# Shaping a minibinder for a Vibrio HPt domain

The binder covers a mostly helical surface of an HPt domain-containing protein from Vibrio. Methionine, valine, leucine and isoleucine side chains form a nonpolar patch there, bordered by threonines and acidic residues.

Target sequence: MLDFNTIKAMVDNDEDVIMVLLATYLEDYGDCVDKITTLVESHDWHELFLFSHSLKGTLKIIGENSVTQRLENIEHAARQNQAPLNEDLEHAKSELAAIQSQIQHYLANENAYE

Starting 92-residue minibinder: DDLLDEFIAAFDRVLARADDLDDDLKEEVRDFYEDQIGFYERVYYRLKRRGEDPGEIERLMRSIGRYLPRLLDRLIDDARDREDEDDDDDDD

All structures and changes in binding described here are computed from modelled interfaces, and none is measured. Each round alters the template, the best design so far. Replacements are always in the binder, whose second helix supplies the contact positions from 32 to 49 and whose third supplies those from 56 onward.

## Round 1

What does p.Leu47Pro + p.Tyr67Glu + p.Arg74Met do? Leu47 grazes target Val20, and Arg74 rests on Met10. Tyr67 lies against target Met10, Val11 and Leu21 and hydrogen-bonds to the Ile61 backbone.

Result: Predicted affinity falls sharply, and no reliable binding pose emerges. Proline may disrupt the second helix, while glutamate puts a charge where an aromatic ring covered nonpolar residues.

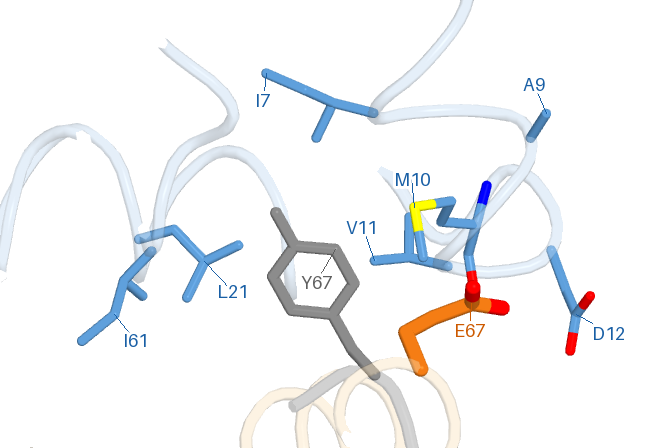
The p.Tyr67Glu replacement is overlaid on the template's pose, with the old side chain gray, the new one orange and target residues, including Met10, Val11 and Leu21, blue. The close-ups each come from a single predicted structure, whose polar contacts are dashed; a bond that most other predictions lack is treated as absent in the text.

## Round 2

How does p.Phe39Glu + p.Arg46Leu + p.Tyr67Trp fare? Phe39 sits among target Leu21, Thr24, Thr58 and Ile61. Arg46 lies along Thr24 and forms salt bridges with Glu27 and Asp28, while Tyr67 covers Met10, Val11 and Leu21.

Result: The predicted effect is strongly negative, with no trustworthy placement of the binder. Burying glutamate is probably costly, leucine cannot form salt bridges, and tryptophan may fit poorly.

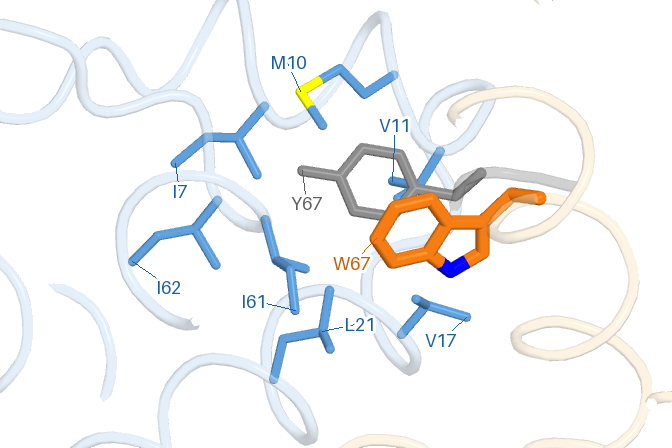
The p.Tyr67Trp replacement appears with target Met10, Val11, Val17 and Leu21.

## Round 3

What follows from p.Phe39Trp + p.Tyr67Asp? Both original rings contact target Leu21 and Ile61.

Result: Again predicted affinity falls steeply and the pose is uncertain. Tryptophan may be too bulky for the space around position 39, and aspartate is a short, charged substitute for tyrosine.

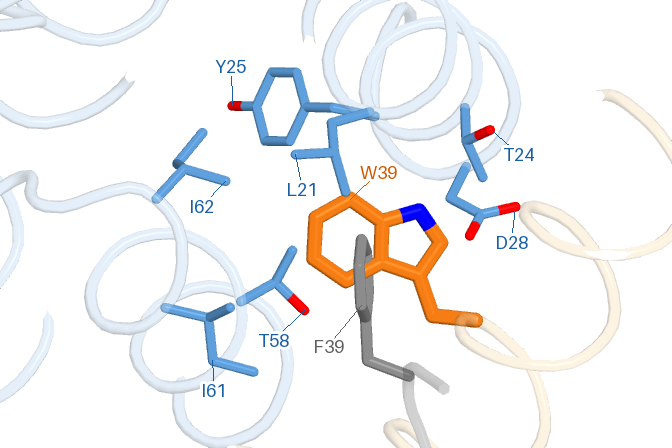
Target Leu21, Thr24, Thr58 and Ile61 surround p.Phe39Trp.

## Round 4

What happens with p.Asp35Ser + p.Val43Asn + p.Arg74Gln? On the target, Asp35 touches Gly57, Val43 touches Val20 and Thr24, and Arg74 touches Met10.

Result: Predicted affinity rises, and this design becomes the template. Asn43 keeps valine's contacts and adds a hydrogen bond to target Thr24. Ser35 stays against Gly57, Gln74 makes no lasting contact, and binder Leu47 settles onto Val20. Asparagine plausibly suits a spot where nonpolar surface meets a hydroxyl group, though its contribution is not isolated.

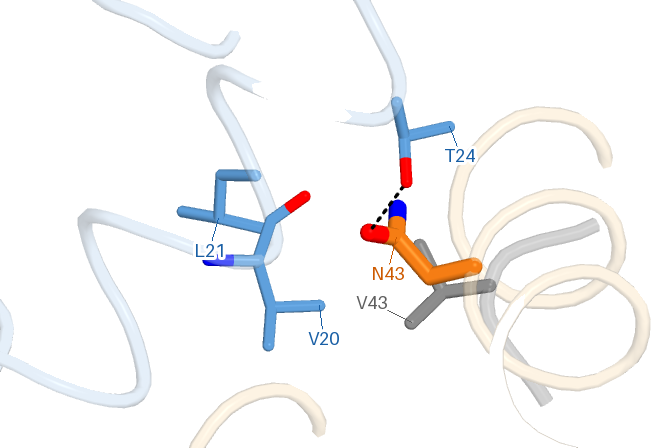
The p.Val43Asn replacement sits beside target Val20, Leu21 and Thr24.

## Round 5

How does the template respond to p.Ser63Arg + p.Ile64Val? Ser63 only brushes target Asp14 and Val17, while Ile64 rests on Leu21.

Result: The predicted effect is negative and large. Arg63 forms salt bridges with target Asp14 and Asp16, but Val64 touches Val17 instead of Leu21. Binder Ser35 also leaves Gly57, and Arg42 loses its hydrogen bond to Thr58. Shortening position 64 may loosen the packing by more than the new charge pairs repay.

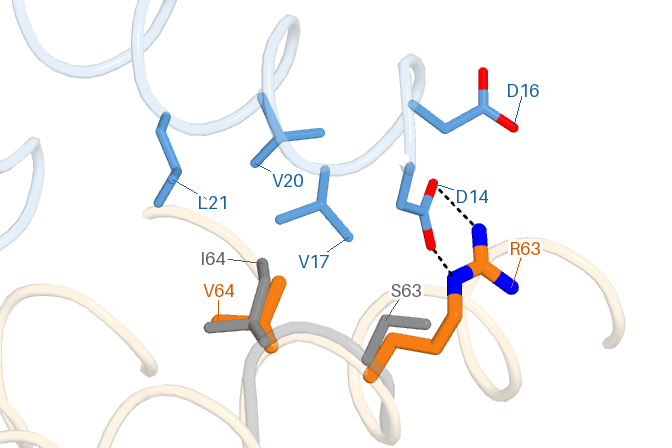
The p.Ser63Arg + p.Ile64Val pair is shown with target Asp14, Asp16, Val17 and Leu21.

## Round 6

What comes of p.Phe32Leu + p.Phe39Glu + p.Arg59Asn? Phe32 lies against target Lys60 and Ile61, Phe39 occupies the patch around Leu21, and Arg59 pairs with Asp14 and Asp16.

Result: Predicted affinity falls a long way, leaving no dependable pose. As in round 2, glutamate at 39 is a likely culprit, although losing another ring and a positive charge could also contribute.

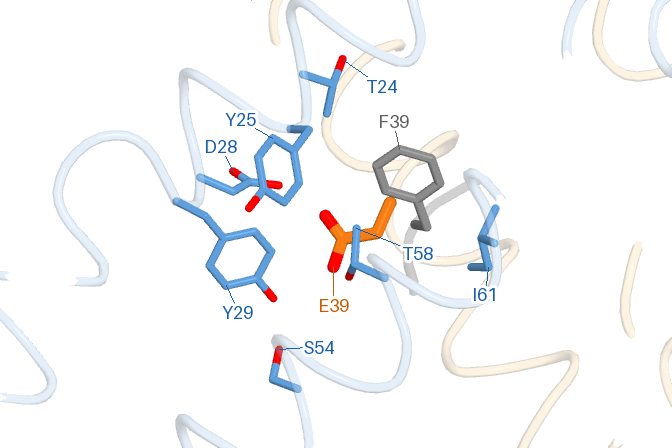
The p.Phe39Glu replacement is overlaid on the template's pose near target Thr24, Asp28, Thr58 and Ile61.

## Round 7

What about p.Phe39Tyr + p.Leu47Met + p.Ile64Val? Phe39 and Ile64 both contact target Leu21, and Leu47 contacts Val20.

Result: The predicted effect is negative. Tyr39 retains the ring's contacts and hydrogen-bonds to the target's Leu21 backbone, and Met47 still meets Val20. Val64, however, hardly reaches Val17 or Leu21. Looser packing there, or the cost of burying a hydroxyl group, may outweigh the added bond.

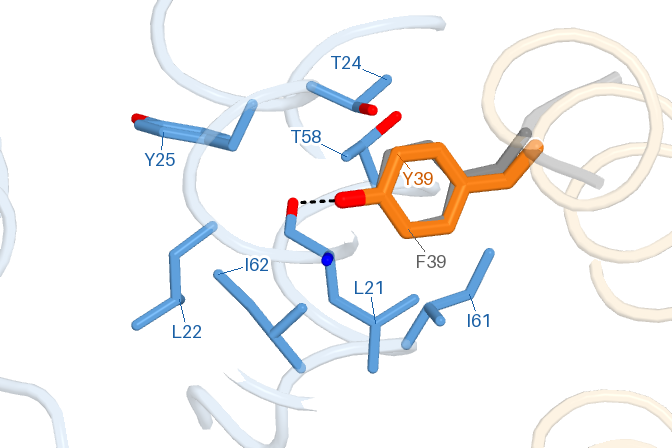
The p.Phe39Tyr replacement is drawn among target Leu21, Thr24, Thr58 and Ile61.

## Round 8

Where does p.Phe32His + p.Leu47Glu lead? Phe32 covers target Lys60 and Ile61, and Leu47 covers Val20.

Result: There is a steep fall in predicted affinity. His32 keeps target Lys60 but loses Ile61, and Glu47 scarcely touches Val20. Binder Ile64 also leaves Leu21. Both replacements put polar groups against nonpolar surface, which probably explains the loss.

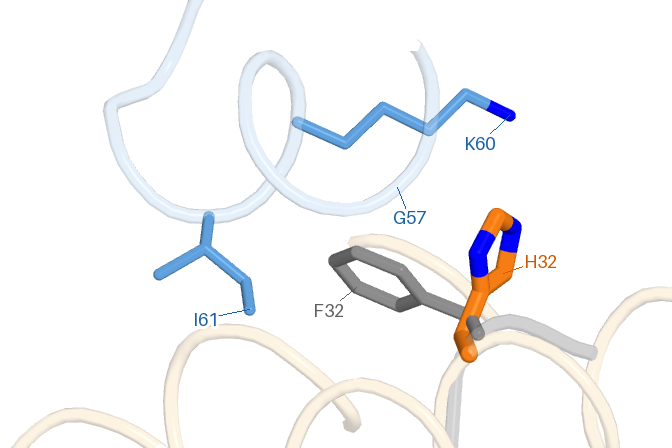
The p.Phe32His replacement faces target Gly57, Lys60 and Ile61.

## Round 9

What is the effect of p.Asp2Thr + p.Ser63Arg + p.Leu71Val? Asp2, in the first helix, has no stable target contact. Ser63 skims target Asp14 and Val17, and Leu71 touches Met10 and Ile61.

Result: The predicted effect is positive, so all three replacements enter the template. Arg63 lies against target Val17 and forms a salt bridge with Asp14, while binder Arg59 gives up its own bridges. Val71 keeps only Met10, and Thr2 stays off the interface. Arginine's long chain and charged tip seem suited to this mixed surface. Unlike in round 5, Ile64 is retained, and it gains contact with Val17, suggesting that the value of Arg63 depends on the accompanying changes.

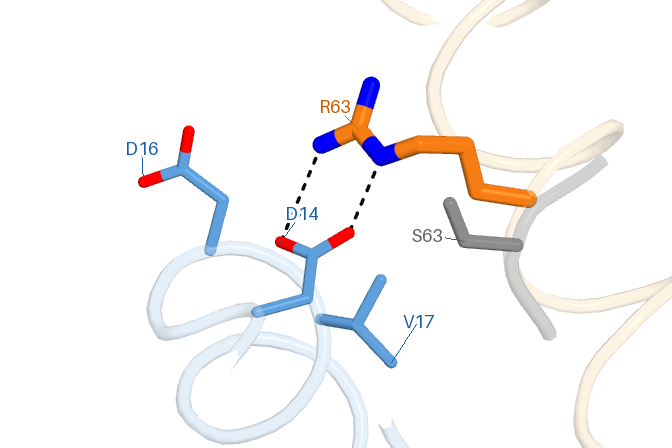
The p.Ser63Arg replacement appears beside target Asp14, Asp16 and Val17.

## Round 10

How does p.Ser35Met + p.Arg70Asn + p.Val71Tyr perform? Ser35 touches target Gly57, and Val71 touches Met10. Arg70 hydrogen-bonds to the Met10 backbone and pairs with Asp12.

Result: Predicted affinity falls heavily. Met35 remains on target Gly57, and Tyr71 adds packing and a backbone hydrogen bond at Ile61, but Asn70 holds no steady contact. Asparagine probably lacks the reach and charge needed there, and the two bulkier residues may also crowd the interface.

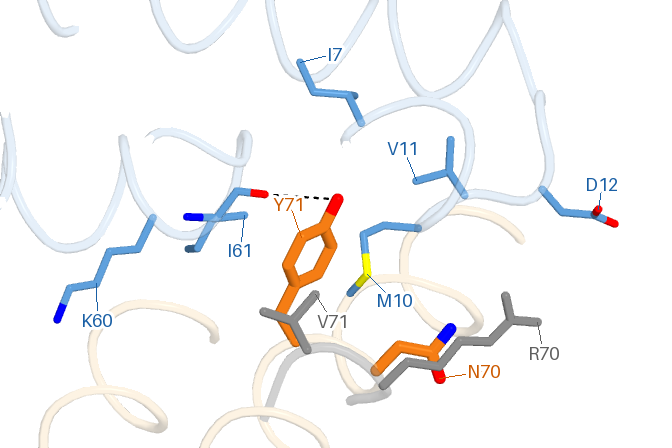
The p.Arg70Asn + p.Val71Tyr pair is drawn with target Met10, Asp12 and Ile61.

## Round 11

What does p.Arg42Leu + p.Glu52Ile + p.Leu75Val bring? Arg42 pairs with target Asp28 and hydrogen-bonds to Tyr29 and Thr58. Glu52, in a loop, has no regular target contact, and Leu75 grazes Lys60.

Result: The predicted effect is strongly negative. Leu42 only brushes target Thr24 and Asp28, and neither Ile52 nor Val75 holds a contact. Binder Leu47, Ile64 and Arg70 lose their links to Val20, Leu21 and Asp12, respectively, while binder Glu27 and Asp31 reach target Arg79 and His53. These scattered changes suggest a shifted binder, but do not reveal which replacement is responsible.

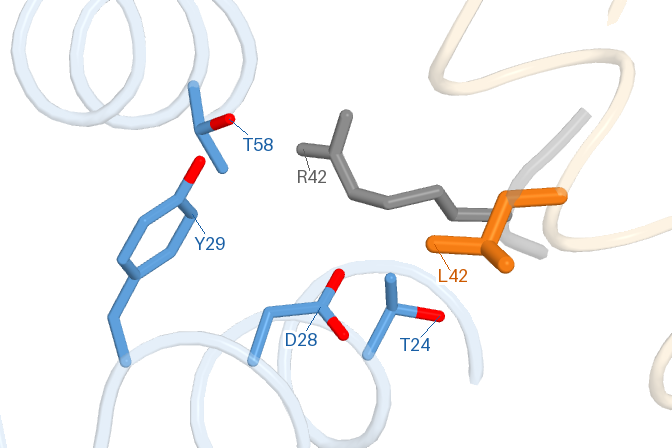
The p.Arg42Leu replacement is shown with target Thr24, Asp28, Tyr29 and Thr58.

## Round 12

What happens with p.Arg42Ala + p.Leu68Phe? Arg42 makes polar contacts with target Asp28, Tyr29 and Thr58, while Leu68 just reaches Ile61.

Result: Predicted affinity rises, and the pair is carried forward. Ala42 makes little contact, but Phe68 presses against target Leu21 and Ile61, and binder Phe39 now reaches Ile62. The larger ring probably fills spare room over the nonpolar patch, and alanine may allow a closer fit. In this combination, the polar contacts of Arg42 are dispensable.

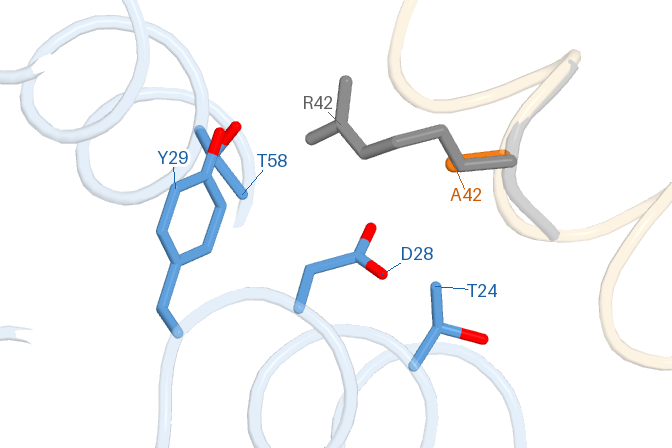
The p.Arg42Ala replacement faces target Thr24, Asp28, Tyr29 and Thr58.

## Round 13

How does p.Ala42His + p.Arg63Leu compare? Ala42 skims target Thr24 and Asp28, while Arg63 rests on Val17 and pairs with Asp14.

Result: A large fall in predicted affinity follows. His42 hydrogen-bonds to target Asp28, but Leu63 keeps only Val17. Binder Phe39 loses Ile62, and Leu47 loses Val20. The missing salt bridge at 63 may matter, even though binder Arg59 pairs with Asp16 again, and histidine may disturb the second helix's fit.

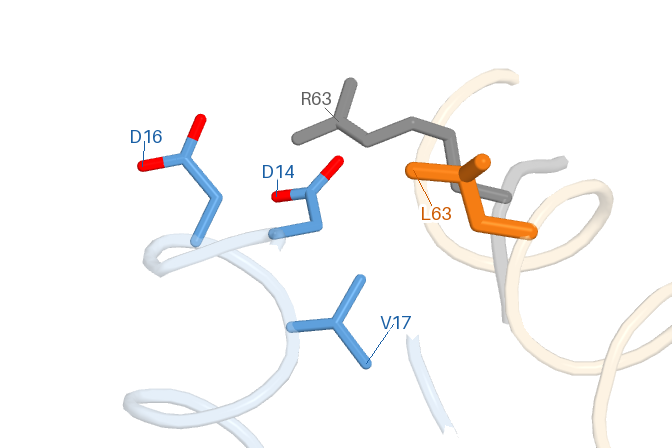
The p.Arg63Leu replacement lies near target Asp14, Asp16 and Val17.

## Round 14

What follows from p.Ala42Tyr + p.Leu47Tyr + p.Tyr67Thr? Ala42 lightly touches target Thr24 and Asp28, and Leu47 rests on Val20. Tyr67 now spans Val11, Asp12, Asp14 and Val17, hydrogen-bonding to Asp14 and the Val11 backbone.

Result: The predicted effect is severely negative, and no convincing pose is found. The new rings may crowd the second helix against the target, while threonine is probably too short to replace Tyr67.

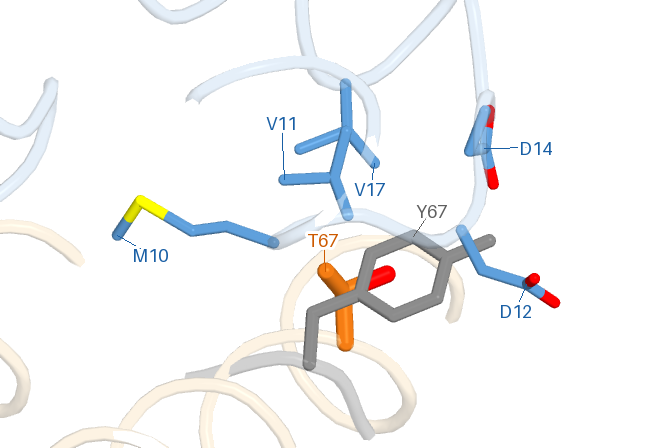
The p.Tyr67Thr replacement appears with target Val11, Asp12, Asp14 and Val17.

## Round 15

What does p.Phe32Tyr + p.Phe39Leu + p.Leu47Gly change? On the target, Phe32 contacts Lys60 and Ile61, Phe39 contacts Leu21, Thr24, Thr58, Ile61 and Ile62, and Leu47 contacts Val20.

Result: Predicted affinity falls. Tyr32 preserves its contacts, but Leu39 holds only target Leu21 and Ile61, and Gly47 loses Val20. A new salt bridge from binder Arg50 to target Glu27 apparently cannot offset the reduced packing, and glycine may also weaken the helix.

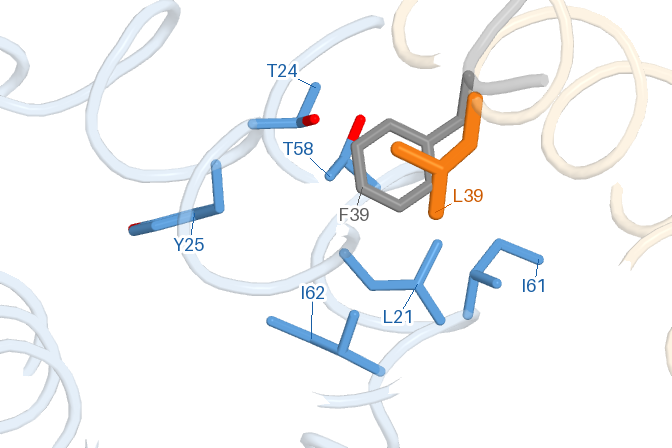
Target Leu21, Thr24, Thr58, Ile61 and Ile62 are drawn around p.Phe39Leu.

## Round 16

How does p.Gln36Asn + p.Arg63Ala + p.Ile64Glu fare? Gln36 touches target Ile61, Arg63 engages Asp14 and Val17, and Ile64 rests on Val17.

Result: The predicted effect is negative by a wide margin. Asn36 keeps target Ile61, but Ala63 and Glu64 make only glancing contacts. Binder Tyr67 loses its hydrogen bond to Asp14, while Arg59 regains bridges to Asp14 and Asp16. A charge beside target Val17, Val20 and Leu21, together with the loss of Arg63, probably accounts for the fall.

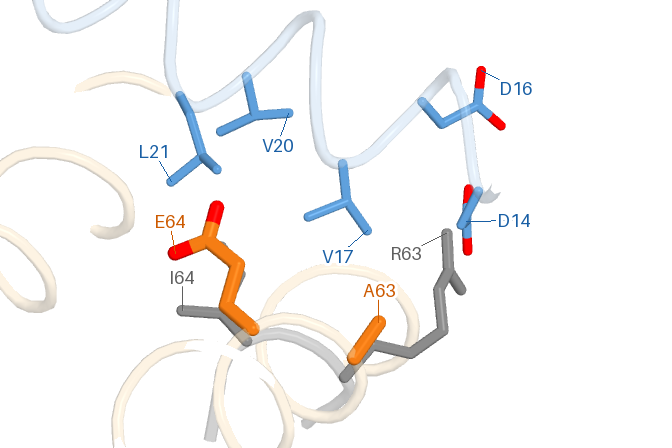
The p.Arg63Ala + p.Ile64Glu pair is shown with target Asp14, Val17, Val20 and Leu21.

## The best design

The round 12 design is best overall, with a confidently modelled interface and predicted affinity far above that of the starting binder. It carries p.Asp2Thr + p.Asp35Ser + p.Arg42Ala + p.Val43Asn + p.Ser63Arg + p.Leu68Phe + p.Leu71Val + p.Arg74Gln.

Final sequence: DTLLDEFIAAFDRVLARADDLDDDLKEEVRDFYESQIGFYEANYYRLKRRGEDPGEIERLMRRIGRYFPRVLDQLIDDARDREDEDDDDDDD

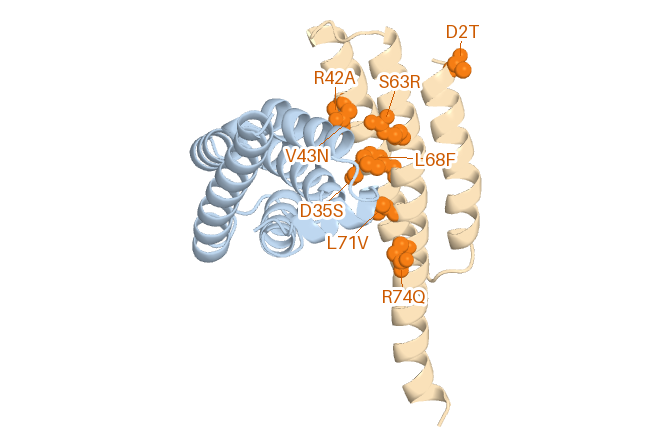
The whole final complex shows the target in pale blue, the binder in pale orange and side chains that differ from the start as orange spheres.

## What does this target want from a binder?

Because replacements come in groups, preferences at single positions are inferences. The predictions favor an aromatic center, with binder Phe32, Phe39 and Phe68 covering target Ile61 and the latter two also covering Leu21. Nonpolar Leu47, Leu60, Ile64 and Val71 extend that cover to target Val20, Val17 and Met10. Binder Tyr67 supplies both a ring and hydrogen bonding near target Val11 and Asp14.

Around the rim, the predictions favor long, positive side chains: binder Arg46 and Arg49 for target Glu27, Arg63 for Asp14, and Arg70 for Asp12. Small residues suit binder positions 35 and 42, and Asn43 offers a hydrogen bond to target Thr24.

They disfavor acidic residues at binder positions 39, 47, 64 and 67, proline or glycine at 47, a shorter side chain at 64, and any tested substitute for Phe39 or Tyr67. An extra hydrogen bond or salt bridge does not appear to be worth loosening the nonpolar packing.